Q: A phenylalanine sits among leucine, methionine and acidic side chains on a helix of the target, a CheY or CheY-like receiver domain from Qipengyuania. What does a nanobody need to hold such a surface?

Target: MSLSNRILIVDDEALIAFDFEMTLVDAGYDVLGPATSLDEALDMVSEETPRAAVLDIDLNARPVWPLARKLRESGTHIVFVSANLRHEELATEFKDEPRLDKPVCEGDLLKALNQGLAEQPAHCH

Starting nanobody: QLQLVESGGGLVQAGGSMRLSCAASRNIIDFLMGWHRQAPGKQRELVAKILGGRTRYADSVKGRFTISRDNTKNTVYLQMNSLKVEDTAVYYCAAVEYGSSERYWGQGTQVTVSS

Predicted complex (target, then binder):
């Protein structure tokens, strides 16, 4: 089991995925994806297991749960994002994973990611 | 509703340069614009994308390709330098508007890099 240093982004709204990508890149993270569908994301993680993932829950009316289960089994730190946080799975199966309500503030996204990752040395410049 | 027309493709020798253009049928200032490519037998892959002044590139083209846009001409460009045989593909222009899941595609332009 080997985790890459990249952060997976999955969101079916491409402009939102791009905003997340730029937020992470500006903060010094490396990004896997973004993927805009569940199938695309599953293909990506079959080749590379990310250290963390930012996951939208509803991907074109398909829930993210199959991907989330695979990633948790691999030890990936998961941060859920959604316009609707009332999913039963968030209250039960994924009760310990952070979740953020859309629209997502950059600071909250970075904070949720940092809390689940080993503290990274700052690139002081 | 939005039409995209690519041009500028053709045959080029490895190591050469080529510039692709994508003309849009209306204003694209609020669109995430991009170039994708599809080689025979492969899935379509992202090459480059641009929104406002921010750009992102596939690792395989970083440092060799530059995406840019001229909003006054509703046109997006892809400058391709140091071309390799593996860059041979049909190149597609793509656009996504804020708040929409709909992606618009052009018909594509062939780029063939000979050794």
């Amino acid at each position: 089991m080997s985790l890459s240093n990249r952060i997976l982004i999955v969101d079916d709204e491409a402009l939102i995925a791009f905003d997340f990508e730029m937020t992470l890149v500006d903060a010094g993270y490396d990004v896997l994806g973004p993927a805009t569908s569940l199938d695309e994301a599953l293909d990506m993680v079959s080749e590379e297991t990310p250290r963390a993932a930012v996951l939208d829950i509803d991907l074109n009316a398909r829930p993210v749960w199959p991907l989330a289960r695979k990633l948790r089994e691999s030890g990936t730190h998961i941060v859920f994002v959604s316009a609707n946080l009332r999913h039963e799975e968030l209250a039960t199966e994924f009760k310990d994973e952070p979740r953020l309500d859309k629209p997502v503030c950059e600071g909250d996204l970075l904070k949720a990611l940092n809390q689940g990752l080993a503290e990274q040395p700052a690139h002081c410049h | 509703q939005l039409q995209l027309v690519e041009s500028g493709g053709g045959l080029v020798q490895a190591g050469g340069s080529m510039r692709l253009s994508c003309a849009a049928s209306r204003n694209i200032i609020d669109f995430l614009m991009g170039w994708h490519r599809q080689a025979p037998g492969k899935q379509r892959e992202l090459v480059a994308k641009i929104l406002g002044g921010r750009t992102r590139y596939a690792d395989s083209v970083k440092g060799r390709f530059t995406i840019s846009r001229d909003n006054t001409k509703n046109t997006v460009y892809l400058q391709m330098n140091s071309l390799k045989v593996e860059d041979t593909a049909v190149y597609y222009c793509a656009a996504v508007e804020y708040g929409s899941s709909e992606r618009y595609w052009g018909q594509g332009t062939q780029v063939t890099v000979s050794s």

A: Any effect on binding described here, like every structure, is computed rather than measured. Numbering runs sequentially along each chain, and every replacement is made in the nanobody, on the best design so far. The starting design has no reliable placement on the target, so its contacts are unknown.

Q: Is V96L, in CDR3, an upgrade over the start?

A: No, it's a predicted downgrade. The placement stays uncertain, though leucine may be too bulky here.

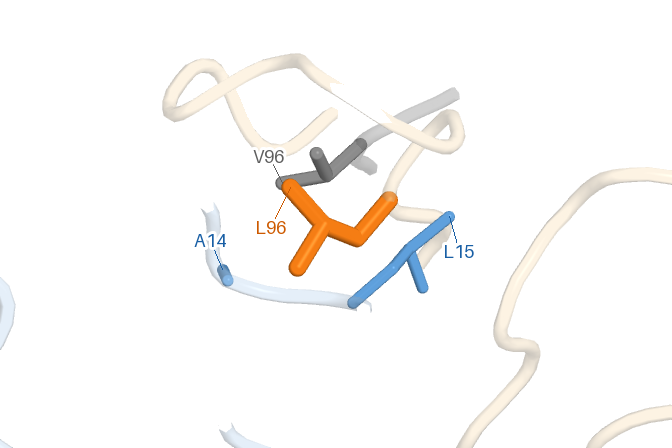
V96L near target A14 and L15, with the old side chain gray, the new one orange and target residues blue. Here and below, any dashes link polar atoms that lie close in one sampled model; the text goes by what most predictions agree on, which may be fewer bonds.

Q: Does R56N, in CDR2, compromise binding?

A: Yes, it's predicted to. No clear pose emerges, but losing arginine's reach and positive charge could matter against an acidic target.

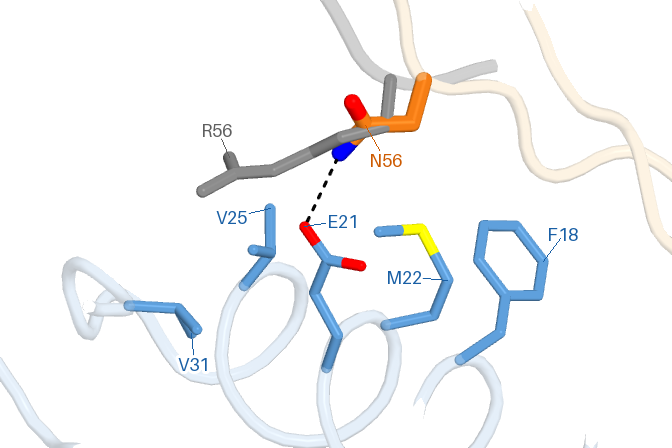
R56N with target F18, E21, M22, V25 and V31.

Q: How would you characterise E97L, in CDR3?

A: Predicted binding is impaired. An acid becomes hydrophobic, and there are no dependable contacts to explain the cost.

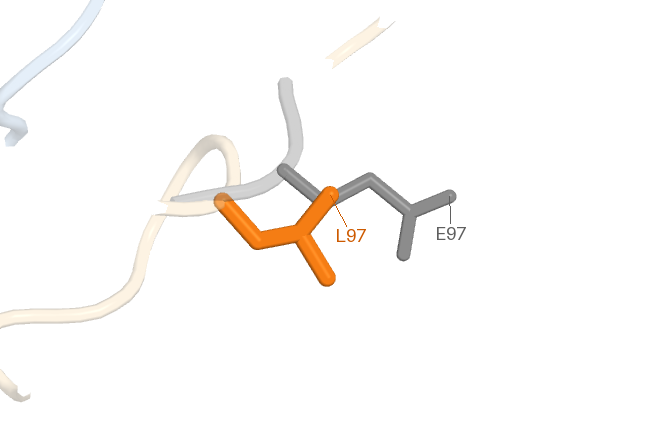
E97L, with no target residue close enough to draw.

Q: Is R54E, in CDR2, bad news?

A: Yes, modelled binding suffers. The pose remains unsettled; the target's acids may repel the new negative charge.

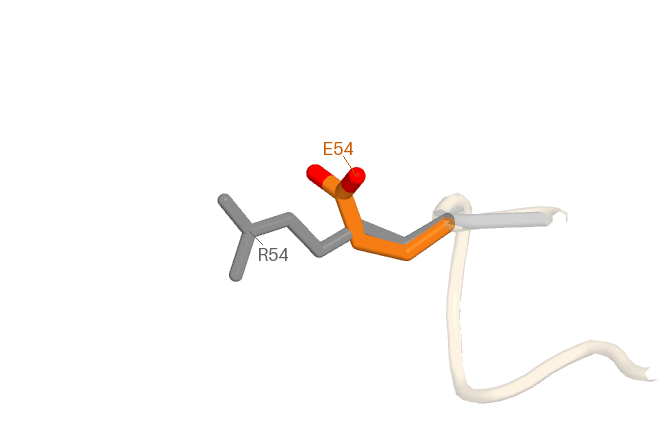
R54E, with the old binder laid onto the new pose and no target residue nearby.

Q: Is K49R, also in CDR2, an upgrade?

A: No, it's a computed step down, again without a reliable pose. The charge is preserved, so size or shape may matter.

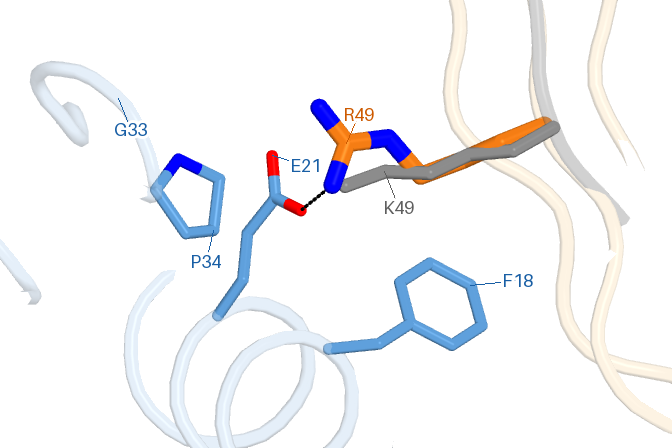
K49R with target F18, E21, G33 and P34.

Q: Does E97F compromise binding?

A: Yes, according to the prediction, and the placement is still unclear. Both hydrophobic replacements lose, hinting that this position prefers a polar or charged residue.

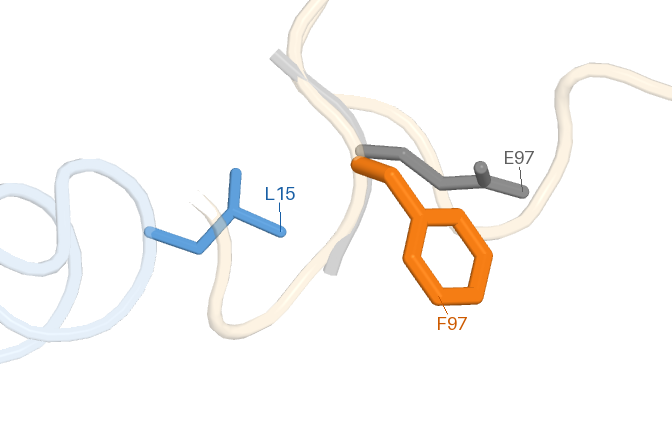
E97F near target L15.

Q: What is the outcome of D30I, in CDR1?

A: Binding is expected to weaken. A small acid gives way to a branched hydrocarbon, with no trustworthy pose to show why that hurts.

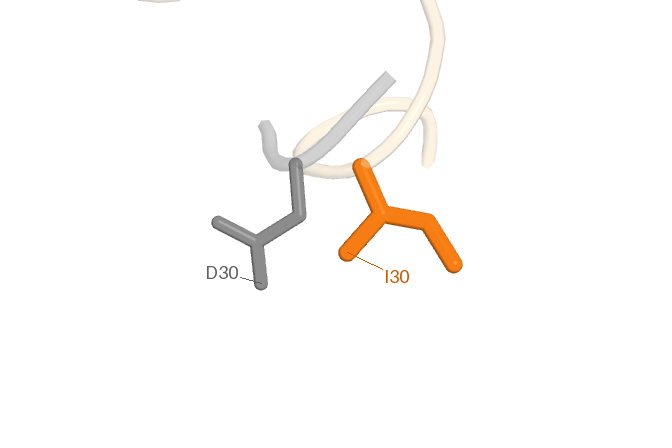
D30I, with no target residue nearby.

Q: Is D30Y bad news?

A: Yes, predicted binding suffers, and the contacts remain unknown. Neither replacement beats aspartate, so the start is still the best design so far.

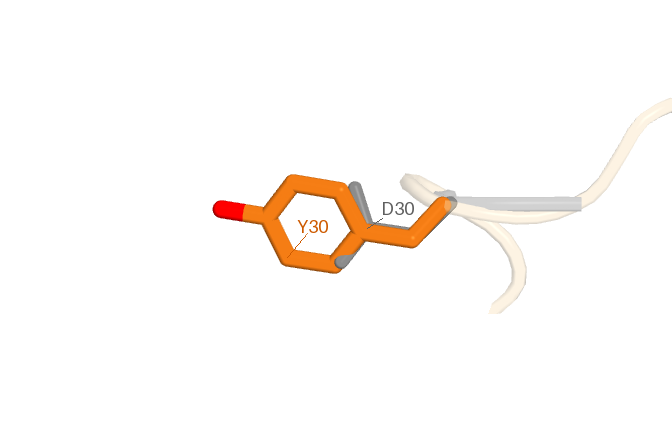
D30Y, with no target residue in drawing range.

Q: Is T55S, in CDR2, an upgrade?

A: Yes, it's a predicted upgrade, and it is carried forward. The nanobody now takes a definite pose. S55 itself makes no consistent contact with the target, so contacts don't explain why removing a methyl group helps.

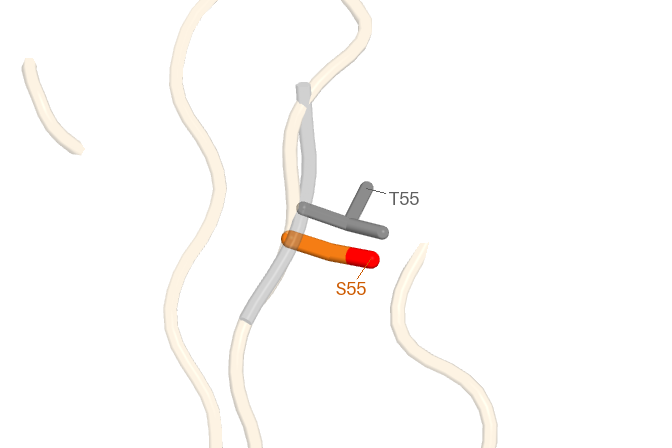
T55S, with no target residue nearby.

Q: S100, in CDR3, has no lasting contact with the target. Does S100Y compromise binding?

A: Yes, computed binding falls below that of the best design so far. The pose becomes uncertain again, perhaps because the large ring disturbs the loop.

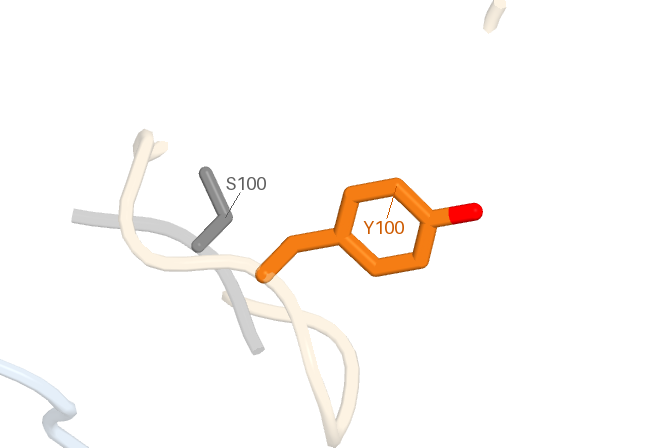
S100Y, with no target residue close enough to show.

Q: R103, in CDR3, grazes target T36. How would you characterise R103W?

A: Predicted binding improves, and the replacement stays. W103 rests against target A14, whose methyl group probably suits a broad aromatic face better than a charged side chain.

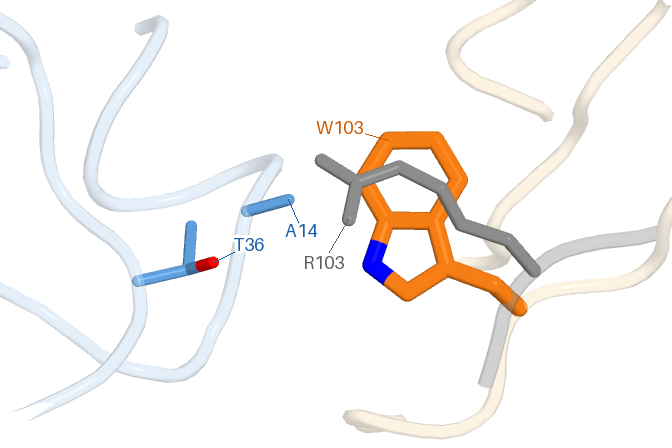
R103W with target A14 and T36.

Q: R56 lies against target E21 and M22, forming a salt bridge with E21. Is R56K bad news?

A: Yes, predicted binding suffers badly, and the pose is no longer reliable. Lysine keeps the charge, so charge alone seems insufficient. Since asparagine also loses, the position probably needs arginine's length and its flat, hydrogen-bonding guanidinium group.

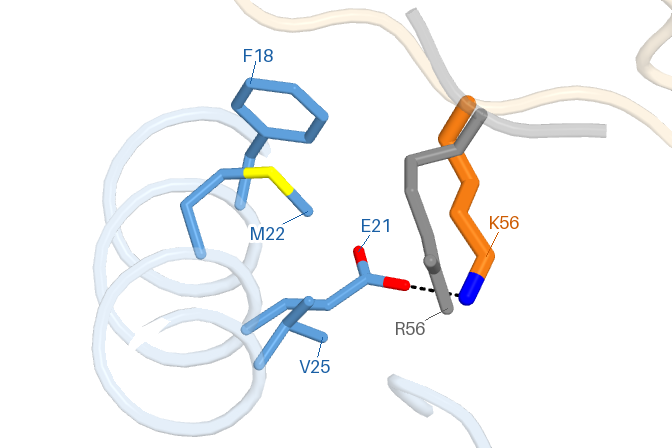
R56K with target F18, E21, M22 and V25.

Q: V96 presses against target L15. Is V96A an upgrade?

A: Yes, it's a modelled upgrade, and it is kept. A96 only brushes target A14 and L15, but the nanobody's Y98 gains contact with target I16. A smaller side chain may let CDR3 settle against the helix, which also fits the loss with leucine.

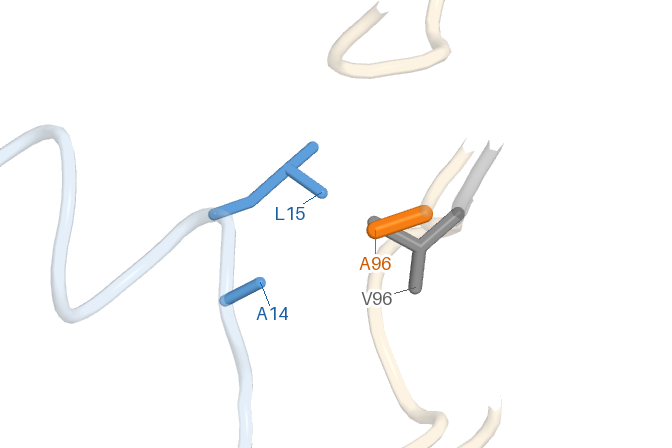
V96A beside target A14 and L15.

Q: S55 still has no consistent target contact. Does going back with S55T compromise binding?

A: No, its predicted binding roughly matches the best design so far, which keeps serine. Threonine makes no lasting contact either. Serine's earlier advantage may matter less with W103 and A96 present.

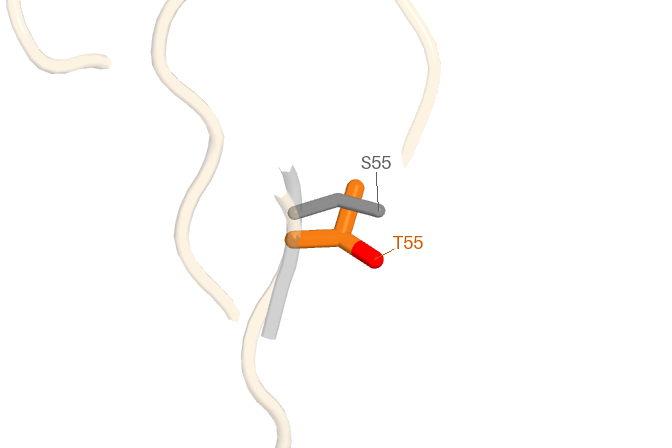
S55T, with no target residue nearby.

Q: L51, in CDR2, sits against target L15 and F18. What is the outcome of L51F?

A: Computed binding improves, and F51 is carried forward. It touches the same residues, while the nanobody's Y98 gains packing against target D19. The larger ring plausibly fills the hydrophobic patch more fully and offers target F18 an aromatic partner.

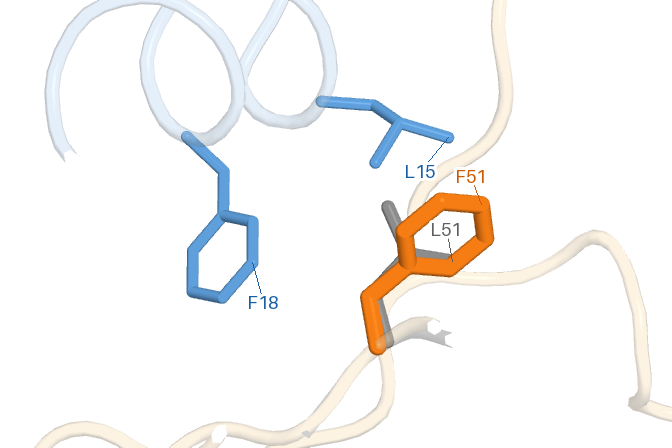
L51F with target L15 and F18.

Q: With F51 on that patch, is F51Y bad news?

A: No, the prediction is about neutral, so phenylalanine stays. Y51 also meets target L15 and F18, suggesting that the ring does the work and the hydroxyl adds little.

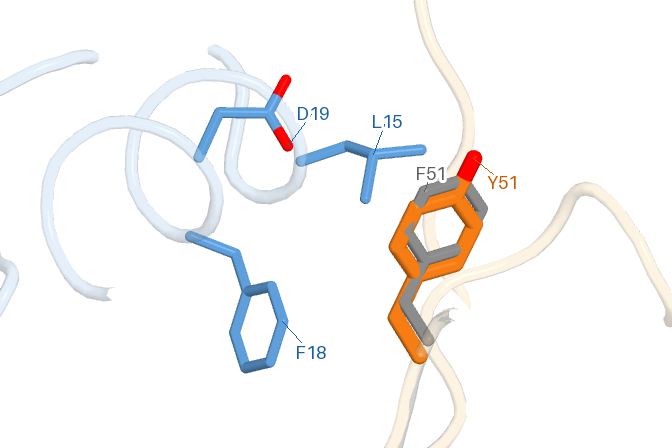
F51Y with target L15, F18 and D19.

Q: R54 lies along target F18 and M22 and forms a salt bridge with target D26. Is R54W an upgrade?

A: No, it's a large predicted downgrade, leaving no dependable pose. Tryptophan offers surface for packing but cannot form the salt bridge. Together with the loss for glutamate, that suggests a need for positive charge here.

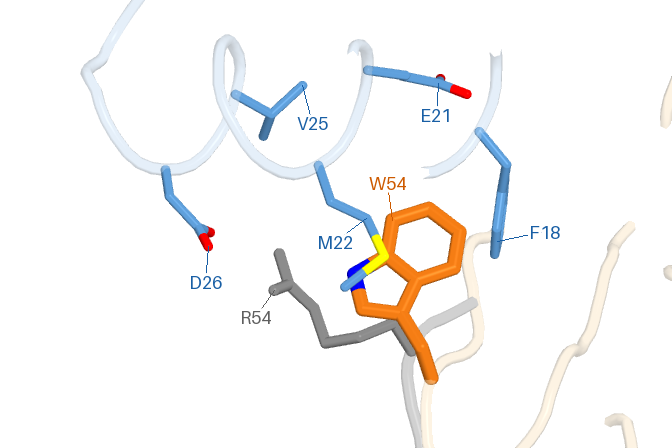
R54W with target F18, E21, M22, V25 and D26.

Q: G99, in CDR3, makes a backbone hydrogen bond to target E13. Does G99K compromise binding?

A: Yes, expected binding drops. K99 only skims target E13, and the nanobody's Y98 loses its packing against target I16 and D19, along with its hydrogen bond to D19. Glycine probably permits a loop shape that lysine disrupts, despite the attractive charge pairing.

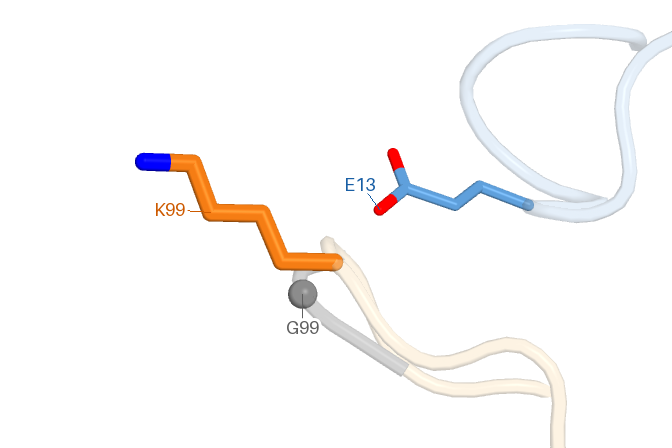
G99K near target E13.

Q: Which design ranks highest overall?

A: The one carrying L51F+T55S+V96A+R103W. Its predicted binding is far better than the start's, and its interface is modelled with confidence.

Its sequence: QLQLVESGGGLVQAGGSMRLSCAASRNIIDFLMGWHRQAPGKQRELVAKIFGGRSRYADSVKGRFTISRDNTKNTVYLQMNSLKVEDTAVYYCAAAEYGSSEWYWGQGTQVTVSS

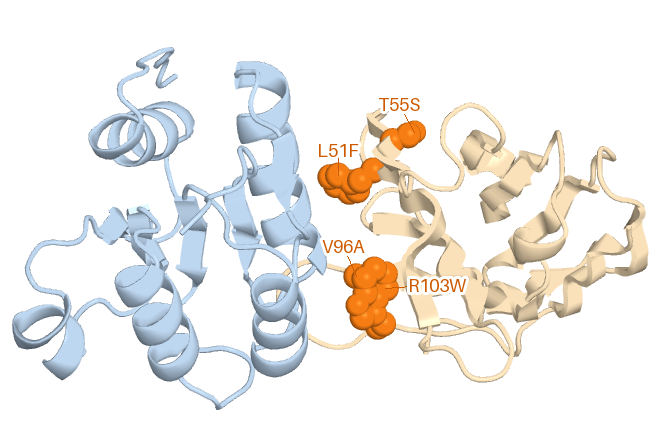
The whole final complex, with the target pale blue, the binder pale orange and side chains that differ from the start as orange spheres.

Q: So what does this target want from a binder?

A: The predictions favor a hydrophobic cover for the helix around target F18, edged with positive charges. The nanobody's L32 and an aromatic ring at position 51, either phenylalanine or tyrosine, cover target L15 and F18, while its W103 meets target A14. In CDR2, K49, R54 and R56 all lie against target F18 and also form salt bridges: K49 and R56 with target E21, and R54 with target D26.

In CDR3, they favor small residues, alanine at 96 and glycine at 99. These appear to let Y98 reach target L15, I16 and D19, while the backbone bonds to target E13 and the nanobody's S101 touches target D12.

They disfavor replacing either interface arginine, and even swaps that keep the charge lose at 49 and 56. They also argue against added bulk at 96, 99 and 100, and against hydrophobic replacements for the nanobody's D30 and E97.